Side-chain replacements in a minibinder against a Bacillota bacteriocin

The target was a bacteriocin from Bacillota, possibly a single domain of it.

Target sequence: MISFLIGILSGCSHTTSTHTIQKDLSKDQIIETNYDDVLKKINQKEDFVLYIGRPDCKDCQEFEPYLKKYLKKNKGVYLYYFNIKEYRDQANSQEATKKEKSRYNQMRKKLDFSWTPTLKLVINGKFVDQYTFLDEDYYSLPSKKQKEKKQDYIDKLSSWLDQIYQD

Starting binder sequence: MSKKERREALNEALRLARNAARQILQRGDPEEALLVLERQLNKVIEAARGTGEEQRIRERAEEIRQQVEGEVEEYLAQA

Predicted starting complex, target first:
Amino acid sequence: MISFLIGILSGCSHTTSTHTIQKDLSKDQIIETNYDDVLKKINQKEDFVLYIGRPDCKDCQEFEPYLKKYLKKNKGVYLYYFNIKEYRDQANSQEATKKEKSRYNQMRKKLDFSWTPTLKLVINGKFVDQYTFLDEDYYSLPSKKQKEKKQDYIDKLSSWLDQIYQD
Amino acid sequence: MSKKERREALNEALRLARNAARQILQRGDPEEALLVLERQLNKVIEAARGTGEEQRIRERAEEIRQQVEGEVEEYLAQA
């Protein structure tokens, strides 16, 4: 028996599949969580958006008005906020133990982030996409170019969330 | 590109590498600041390879690395 493989049709133009979360008007739009709850959600294969940040981060402070503007216009969009300040401060103190440093490093590896603010899309227990407000490419630009490109990074927030949340 | 233009471009690239690392450190990310600095300085050294500027750029990159490492140490001492 000879199996034939049919060649791929040329000119097929399809949108990529989107990872979707249904909007939910009954939820608060920013839901505070903690590390153990995040791990539980991942283990239970819950689909969610994780907002990793801390209140003393300059980029987080600058990012938050843009996020809140989006949420005001997009009722039913919700995300889980994990504030890493306590973990990071413990690991970065001069008095930090090896255990405290290891715990923070393992958390960074487990949640696959190096920057705040970062939004992680979690689907079926896996990190499948992320949005970072600013990155190495941004900070490596001359100051004039940084000013010119910053709006592009901000605009990506809206397009990233629009692709995730469906009515 | 003239020799003067190349020299100026390499000097600017070194400045941008240092500036990137300093901005990331000001965000409170000392480990990432050093990783970004290493990557950016290595790009400048590679761009200088074979141009007659290579040794000067390696020396300036080492000076910048030491400056930023000192700034990171001071940051960690204040945490």

Every structure and every verdict on binding here came from computation rather than experiment.

Design 1. The first replacement was alanine 20 to tyrosine, in helix 1 of the starting binder, which served as the baseline. Ala20 had rested against the target's Tyr139. Predicted binding after the replacement was greatly reduced. No reliable model of the complex emerged, so new contacts could not be read. A methyl group lets a helix lie close to an aromatic ring, and tyrosine was probably too bulky for that space.

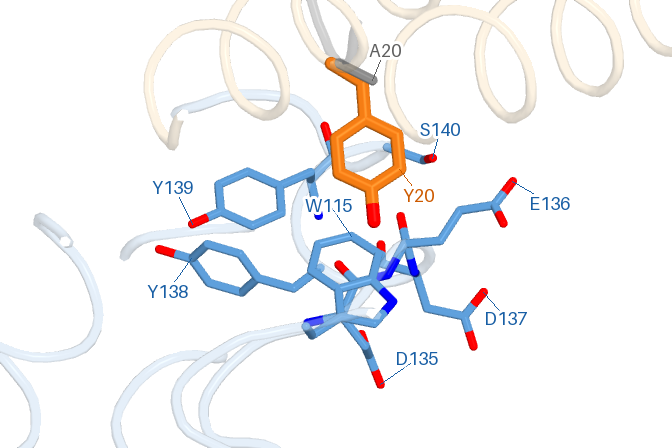
Alanine 20 to tyrosine, overlaid on the baseline pose near the target's Trp115, Glu136 and Tyr139, with the old side chain gray, the new one orange and target residues blue. These views use one predicted model apiece and draw its polar contacts as dashes; some don't hold up in repeat predictions, and the text doesn't count them.

Design 2. Helix 1 took two replacements, leucine 16 to tryptophan and asparagine 19 to serine. Leu16 had lain against the target's Pro142, while Asn19 only grazed its Gln146. The variant's predicted grip was far looser than the baseline's. Trp16 still met Pro142, and Ser19 made no lasting contact. Farther along, the binder's Arg27 left the target's Trp115 and gained contacts with Lys58, Glu62 and Tyr139. The large indole may have shifted the helix, but neither replacement was tested alone.

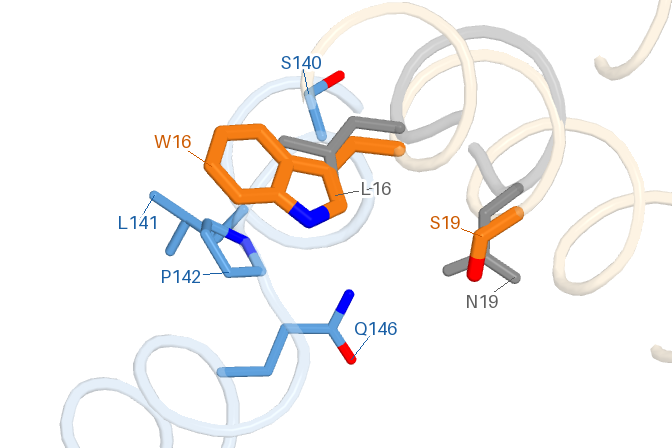
Leucine 16 to tryptophan and asparagine 19 to serine, near the target's Pro142 and Gln146.

Design 3. This design combined glycine 28 to proline, in the loop after helix 1, with proline 30 to methionine and glutamate 32 to aspartate in helix 2. Gly28 had formed a backbone hydrogen bond with the target's Arg88, which Pro30 brushed. Glu32 had leaned on the target's Trp115, close to the like charge of Glu136. This form of the binder was predicted to grip much less tightly, and it could not be placed on the target with confidence. Proline cannot adopt many of the backbone angles open to glycine, so a distorted turn was one plausible cause.

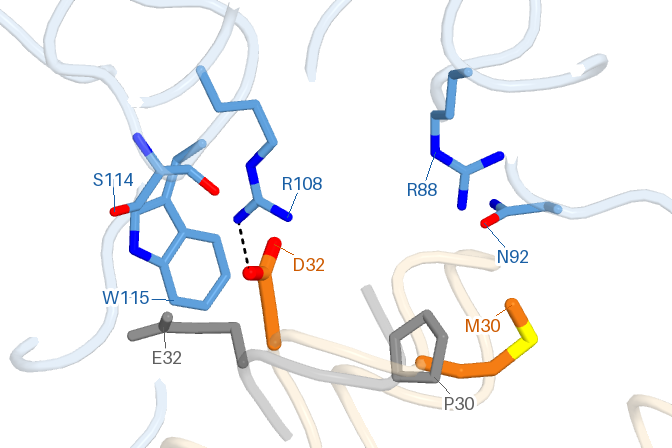
Glutamate 32 to aspartate and proline 30 to methionine, near the target's Arg88, Arg108 and Trp115.

Design 4. The sole replacement was glutamate 32 to methionine, at the binder position beside the target's Trp115 and Glu136. With it in place, the binder outperformed the baseline in the prediction. Met32 nestled against both Ser114 and Trp115 of the target, while the binder's Arg27 gave up Trp115 for contact with Lys58 and a salt bridge to Glu62. A neutral, flexible side chain probably suited the indole surface and relieved repulsion from Glu136. This design became the baseline.

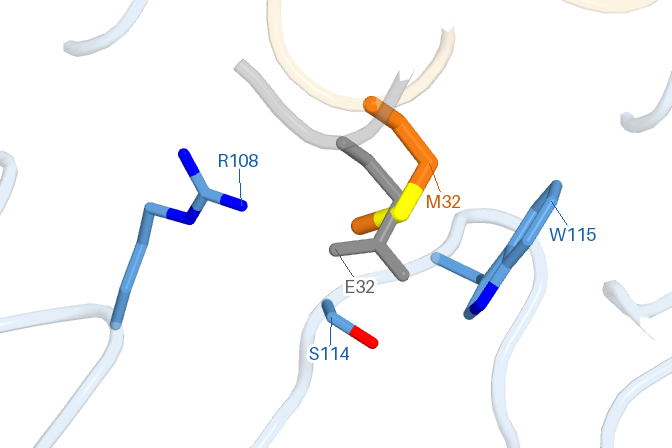
Glutamate 32 to methionine, beside the target's Arg108, Ser114 and Trp115.

Design 5. Serine 2 to threonine, near the binder's N terminus, came with arginine 18 to lysine and arginine 27 to asparagine in helix 1. Ser2 and Arg18 had made no lasting target contact. Arg27 had touched the target's Lys58, Asp59 and Tyr139, with salt bridges to Asp59 and Glu62. Predicted binding after these replacements was improved. Asn27 hydrogen-bonded to the backbone of the target's Lys58, Asp59 and Thr116, and its own backbone bonded to Arg54. Elsewhere, the binder's Gln23 and Tyr75 formed hydrogen bonds to Gln146 and Arg88, respectively, and Leu76 settled against Asn92.

A short amide can both donate and accept hydrogen bonds, which suits exposed backbone. Since Thr2 and Lys18 stayed clear of the target, Asn27 was the likeliest contributor, though it was not isolated. All three replacements entered the baseline.

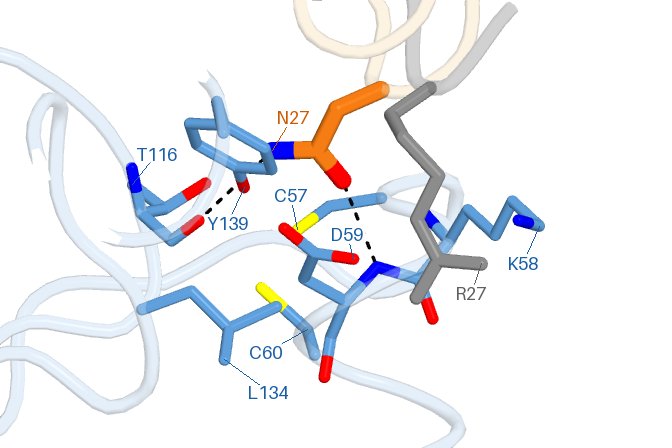
Arginine 27 to asparagine, among the target's Lys58, Asp59, Thr116 and Tyr139.

Design 6. Proline 30 to alanine and methionine 32 to lysine in helix 2 were joined by alanine 77 to glycine in helix 3. In the baseline, Pro30 had met the target's Asn92, Met32 had covered Ser114 and Trp115, and Ala77 had skimmed Gln94. The variant's modelled grip was far looser than before. Ala30 and Gly77 lost touch with the target, and Lys32 kept only Trp115. The binder's Asp29 gained a salt bridge to Arg88, but Asn27 lost its bonds to Arg54, Lys58 and Asp59. Trimming side chains and placing a charge beside the indole may together have unseated this region.

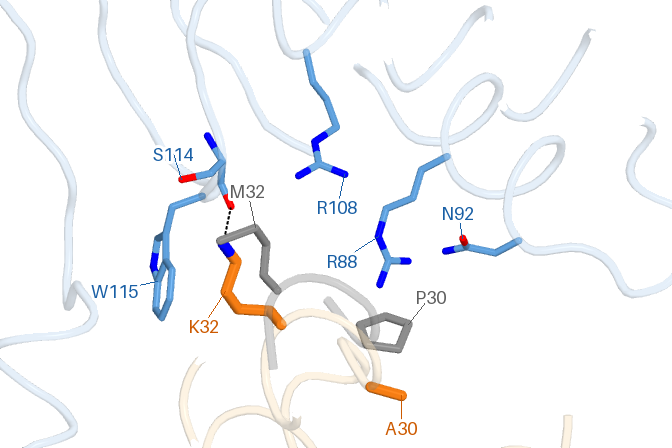
Methionine 32 to lysine and proline 30 to alanine, near the target's Arg88, Asn92, Ser114 and Trp115.

Design 7. In helix 3, the replacement was leucine 76 to glutamate. Leu76 had rested on the target's Asn92. The glutamate form was predicted to grip less tightly than the baseline. Glu76 found no stable partner, and hydrogen bonds disappeared between the binder's Tyr75 and Arg88, Gln23 and Gln146, and Asn27 and Thr116, although Asn27 gained one to Asp59. The carboxylate probably preferred water to the surface that leucine had covered.

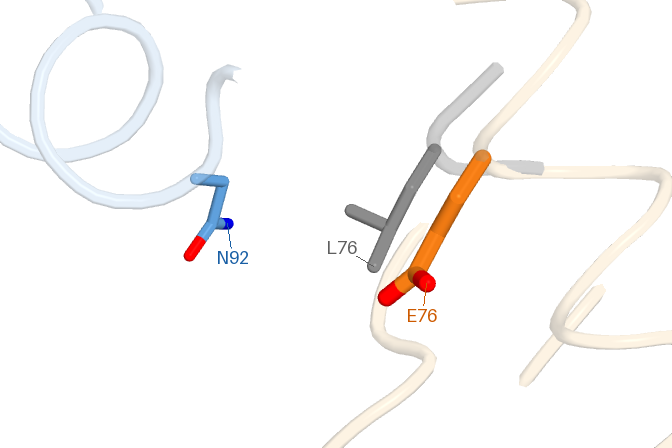
Leucine 76 to glutamate, next to the target's Asn92.

Design 8. This design paired leucine 16 to methionine with glutamine 23 to methionine, both in helix 1. Leu16 had contacted the target's Pro142, and Gln23 had lain along Tyr139 while hydrogen-bonding to Gln146. With both in place, the binder fell far short of the baseline in the prediction, and no dependable bound arrangement was found. Methionine could not reproduce the amide's hydrogen bond and might have fitted Pro142 less well than leucine, but the two effects could not be separated.

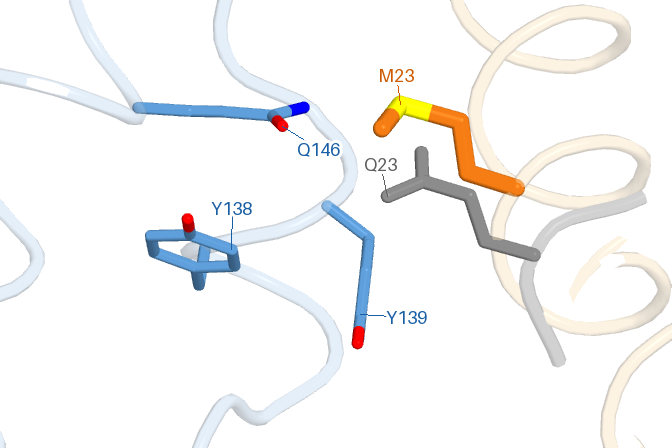
Glutamine 23 to methionine, near the target's Tyr138, Tyr139 and Gln146.

Design 9. The replacements were proline 30 to leucine, at the start of helix 2, and alanine 79 to glutamine, at the binder's C terminus. Pro30 had sat against the target's Asn92, which Ala79 just reached. Computed binding after the pair was improved. Leu30 made only light contact with the target's Arg88 and Asn92, and Gln79 with Asn92 and Ser93, while the binder's Asp29 came to rest on Trp115. These faint contacts did not clearly explain the gain, although removing proline may have let the neighboring loop settle. Both replacements were carried into the baseline.

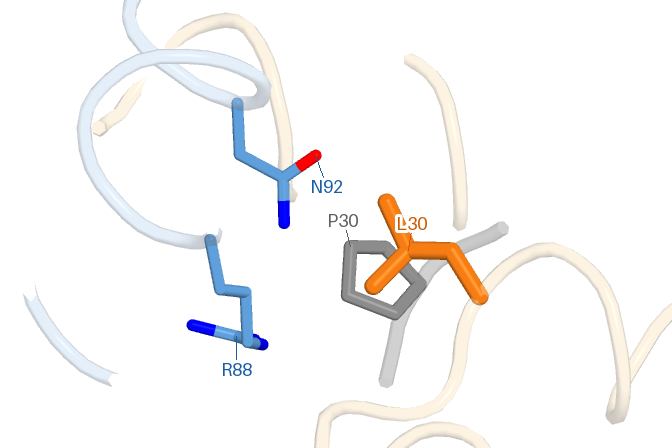
Proline 30 to leucine, beside the target's Arg88 and Asn92.

Design 10. The replacement was arginine 39 to tyrosine in helix 2, where Arg39 had formed a salt bridge with the target's Glu136. The variant's predicted grip was much looser than before, and its position on the target was left uncertain. As a lone replacement, it pointed to a need for the charge pair, or for arginine's flexible reach, since a rigid, neutral ring offers neither.

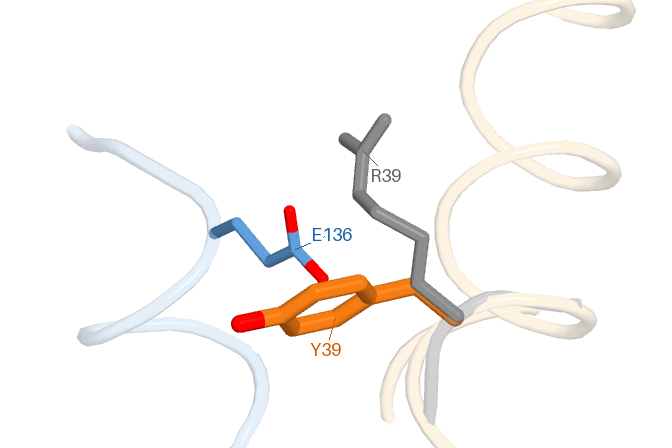
Arginine 39 to tyrosine, overlaid on the baseline pose by the target's Glu136.

Design 11. Leucine 30 to tyrosine in helix 2 accompanied glutamine 78 to tryptophan in helix 3. Leu30 had grazed the target's Arg88 and Asn92, and Gln78 had made no lasting contact. This form was predicted to hold the target less tightly. Tyr30 pressed against Asn92 and hydrogen-bonded to it, while Trp78 remained off the target. However, the binder's Leu76 lost Asn92 and its Asp29 lost Trp115. The tyrosine may have gained its contact by displacing others, though an effect of Trp78 could not be excluded.

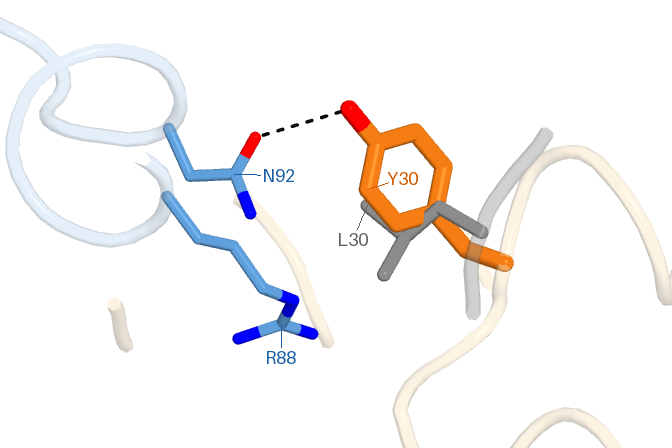
Leucine 30 to tyrosine, beside the target's Arg88 and Asn92.

Design 12. This design brought together glutamine 23 to methionine in helix 1, glycine 28 to tryptophan in the following loop and leucine 76 to serine in helix 3. Gln23 had engaged the target's Tyr139 and Gln146, the Gly28 backbone had bonded to Arg88, and Leu76 had touched Asn92. With these in place, the binder was predicted to underperform the baseline by a wide margin, and it yielded no trustworthy complex. Any of the three might have been responsible, through a lost hydrogen bond, a crowded turn or reduced packing.

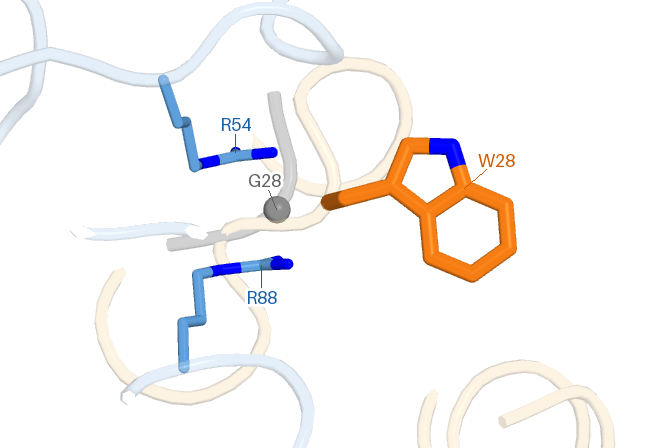
Glycine 28 to tryptophan, near the target's Arg54 and Arg88.

Design 13. Helix 1 received leucine 16 to glutamate and asparagine 27 to lysine. Leu16 had covered the target's Pro142, and Asn27 had bonded to Arg54 and the backbone of Lys58, Asp59 and Thr116. Predicted binding was sharply reduced, with no credible docked structure to inspect. Glutamate is a poor partner for a nonpolar proline ring, and lysine lacks asparagine's compact bonding geometry. Positive charge at position 27 was probably not the whole problem, since arginine had been accommodated there earlier.

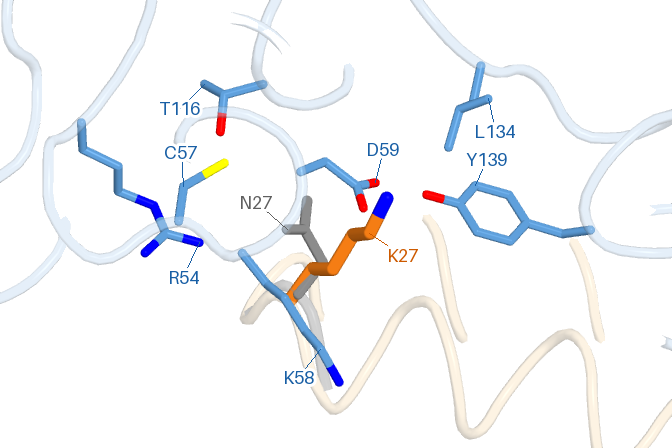
Asparagine 27 to lysine, overlaid on the baseline pose among the target's Arg54, Lys58, Asp59 and Thr116.

Design 14. In the loop between helices 1 and 2, the replacement was aspartate 29 to methionine. Asp29 had lain against the target's Trp115. The variant's computed grip was looser than before. Met29 kept that contact, but the binder's Asn27 traded its bond to the Thr116 backbone for bonds to Asp59 and Tyr139, and Gln23 lost Gln146. Aspartate often stabilizes the start of a helix, so it may have been holding the turn in a shape that suited its neighbors.

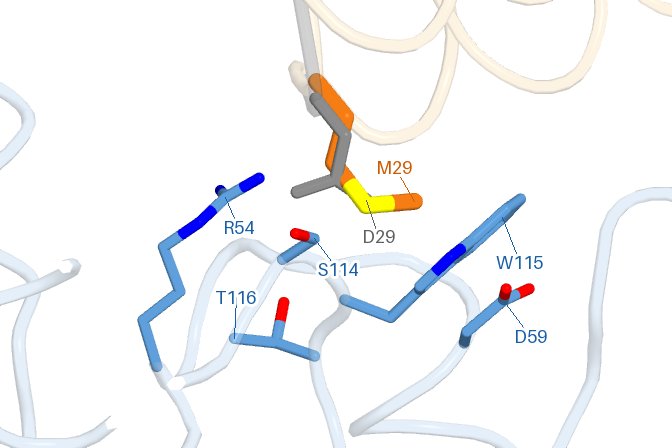
Aspartate 29 to methionine, near the target's Arg54, Asp59, Trp115 and Thr116.

Design 15. The replacement was alanine 77 to arginine in helix 3, where Ala77 had made glancing contact with the target's Gln94. The arginine form was predicted to grip about as tightly as the baseline. Arg77 lay more fully against Gln94, but this peripheral contact apparently added little, and the baseline kept alanine.

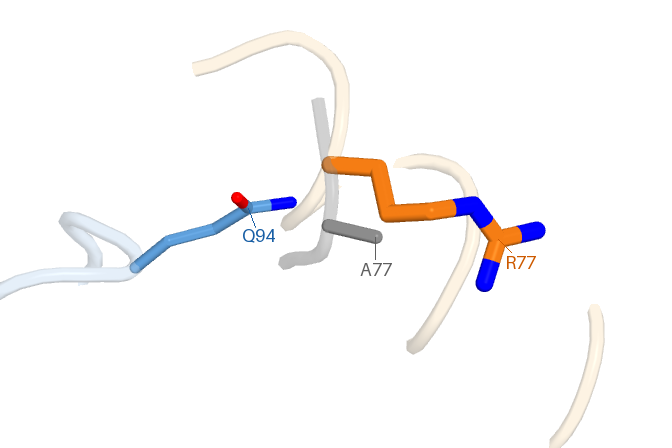
Alanine 77 to arginine, next to the target's Gln94.

The best binder overall was design 9, predicted to bind far better than the start and modelled with a confident interface. It carried serine 2 to threonine, arginine 18 to lysine, arginine 27 to asparagine, proline 30 to leucine, glutamate 32 to methionine and alanine 79 to glutamine.

Final binder sequence: MTKKERREALNEALRLAKNAARQILQNGDLEMALLVLERQLNKVIEAARGTGEEQRIRERAEEIRQQVEGEVEEYLAQQ

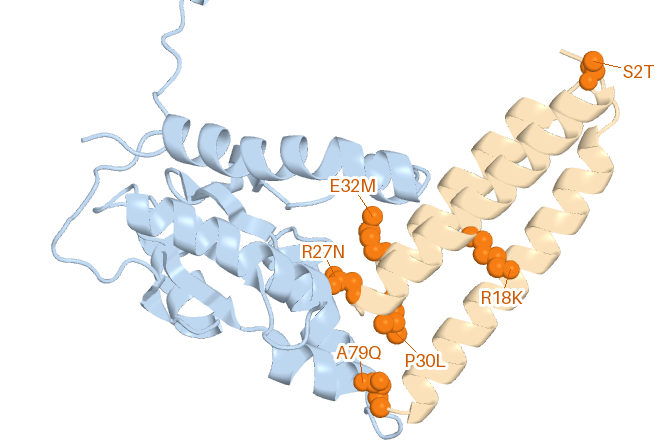
The whole final complex, with the target pale blue, the binder pale orange and side chains that differ from the start shown as orange spheres.

Against this target, the predictions favored a close fit along the binder's helix 1, with Leu16 on the target's Pro142, a small Ala20 against Tyr139, and Ile24 between Tyr139 and Trp115. They favored amides at binder positions 23 and 27, the first reaching Gln146 and the second the backbone of Lys58, Asp59 and Thr116. The best model kept Gly28 and Asp29 in the binder's turn, facing the target's Arg88 and Trp115.

In helix 2, the predictions favored neutral Met32 against the target's Ser114 and Trp115, and positively charged Arg39 opposite Glu136, supported by the binder's Val36 and Gln40. In helix 3, Tyr75 bonded to the target's Arg88, and nonpolar Leu76 suited Asn92. The clearest things to avoid, each shown by a single replacement, were a bulky ring at binder position 20, trading the charge at 39 for a ring, an acid at 32 or 76, and methionine at 29. Designs that altered Leu16, Gln23 or Gly28 also fared very poorly in the predictions, though always alongside other replacements.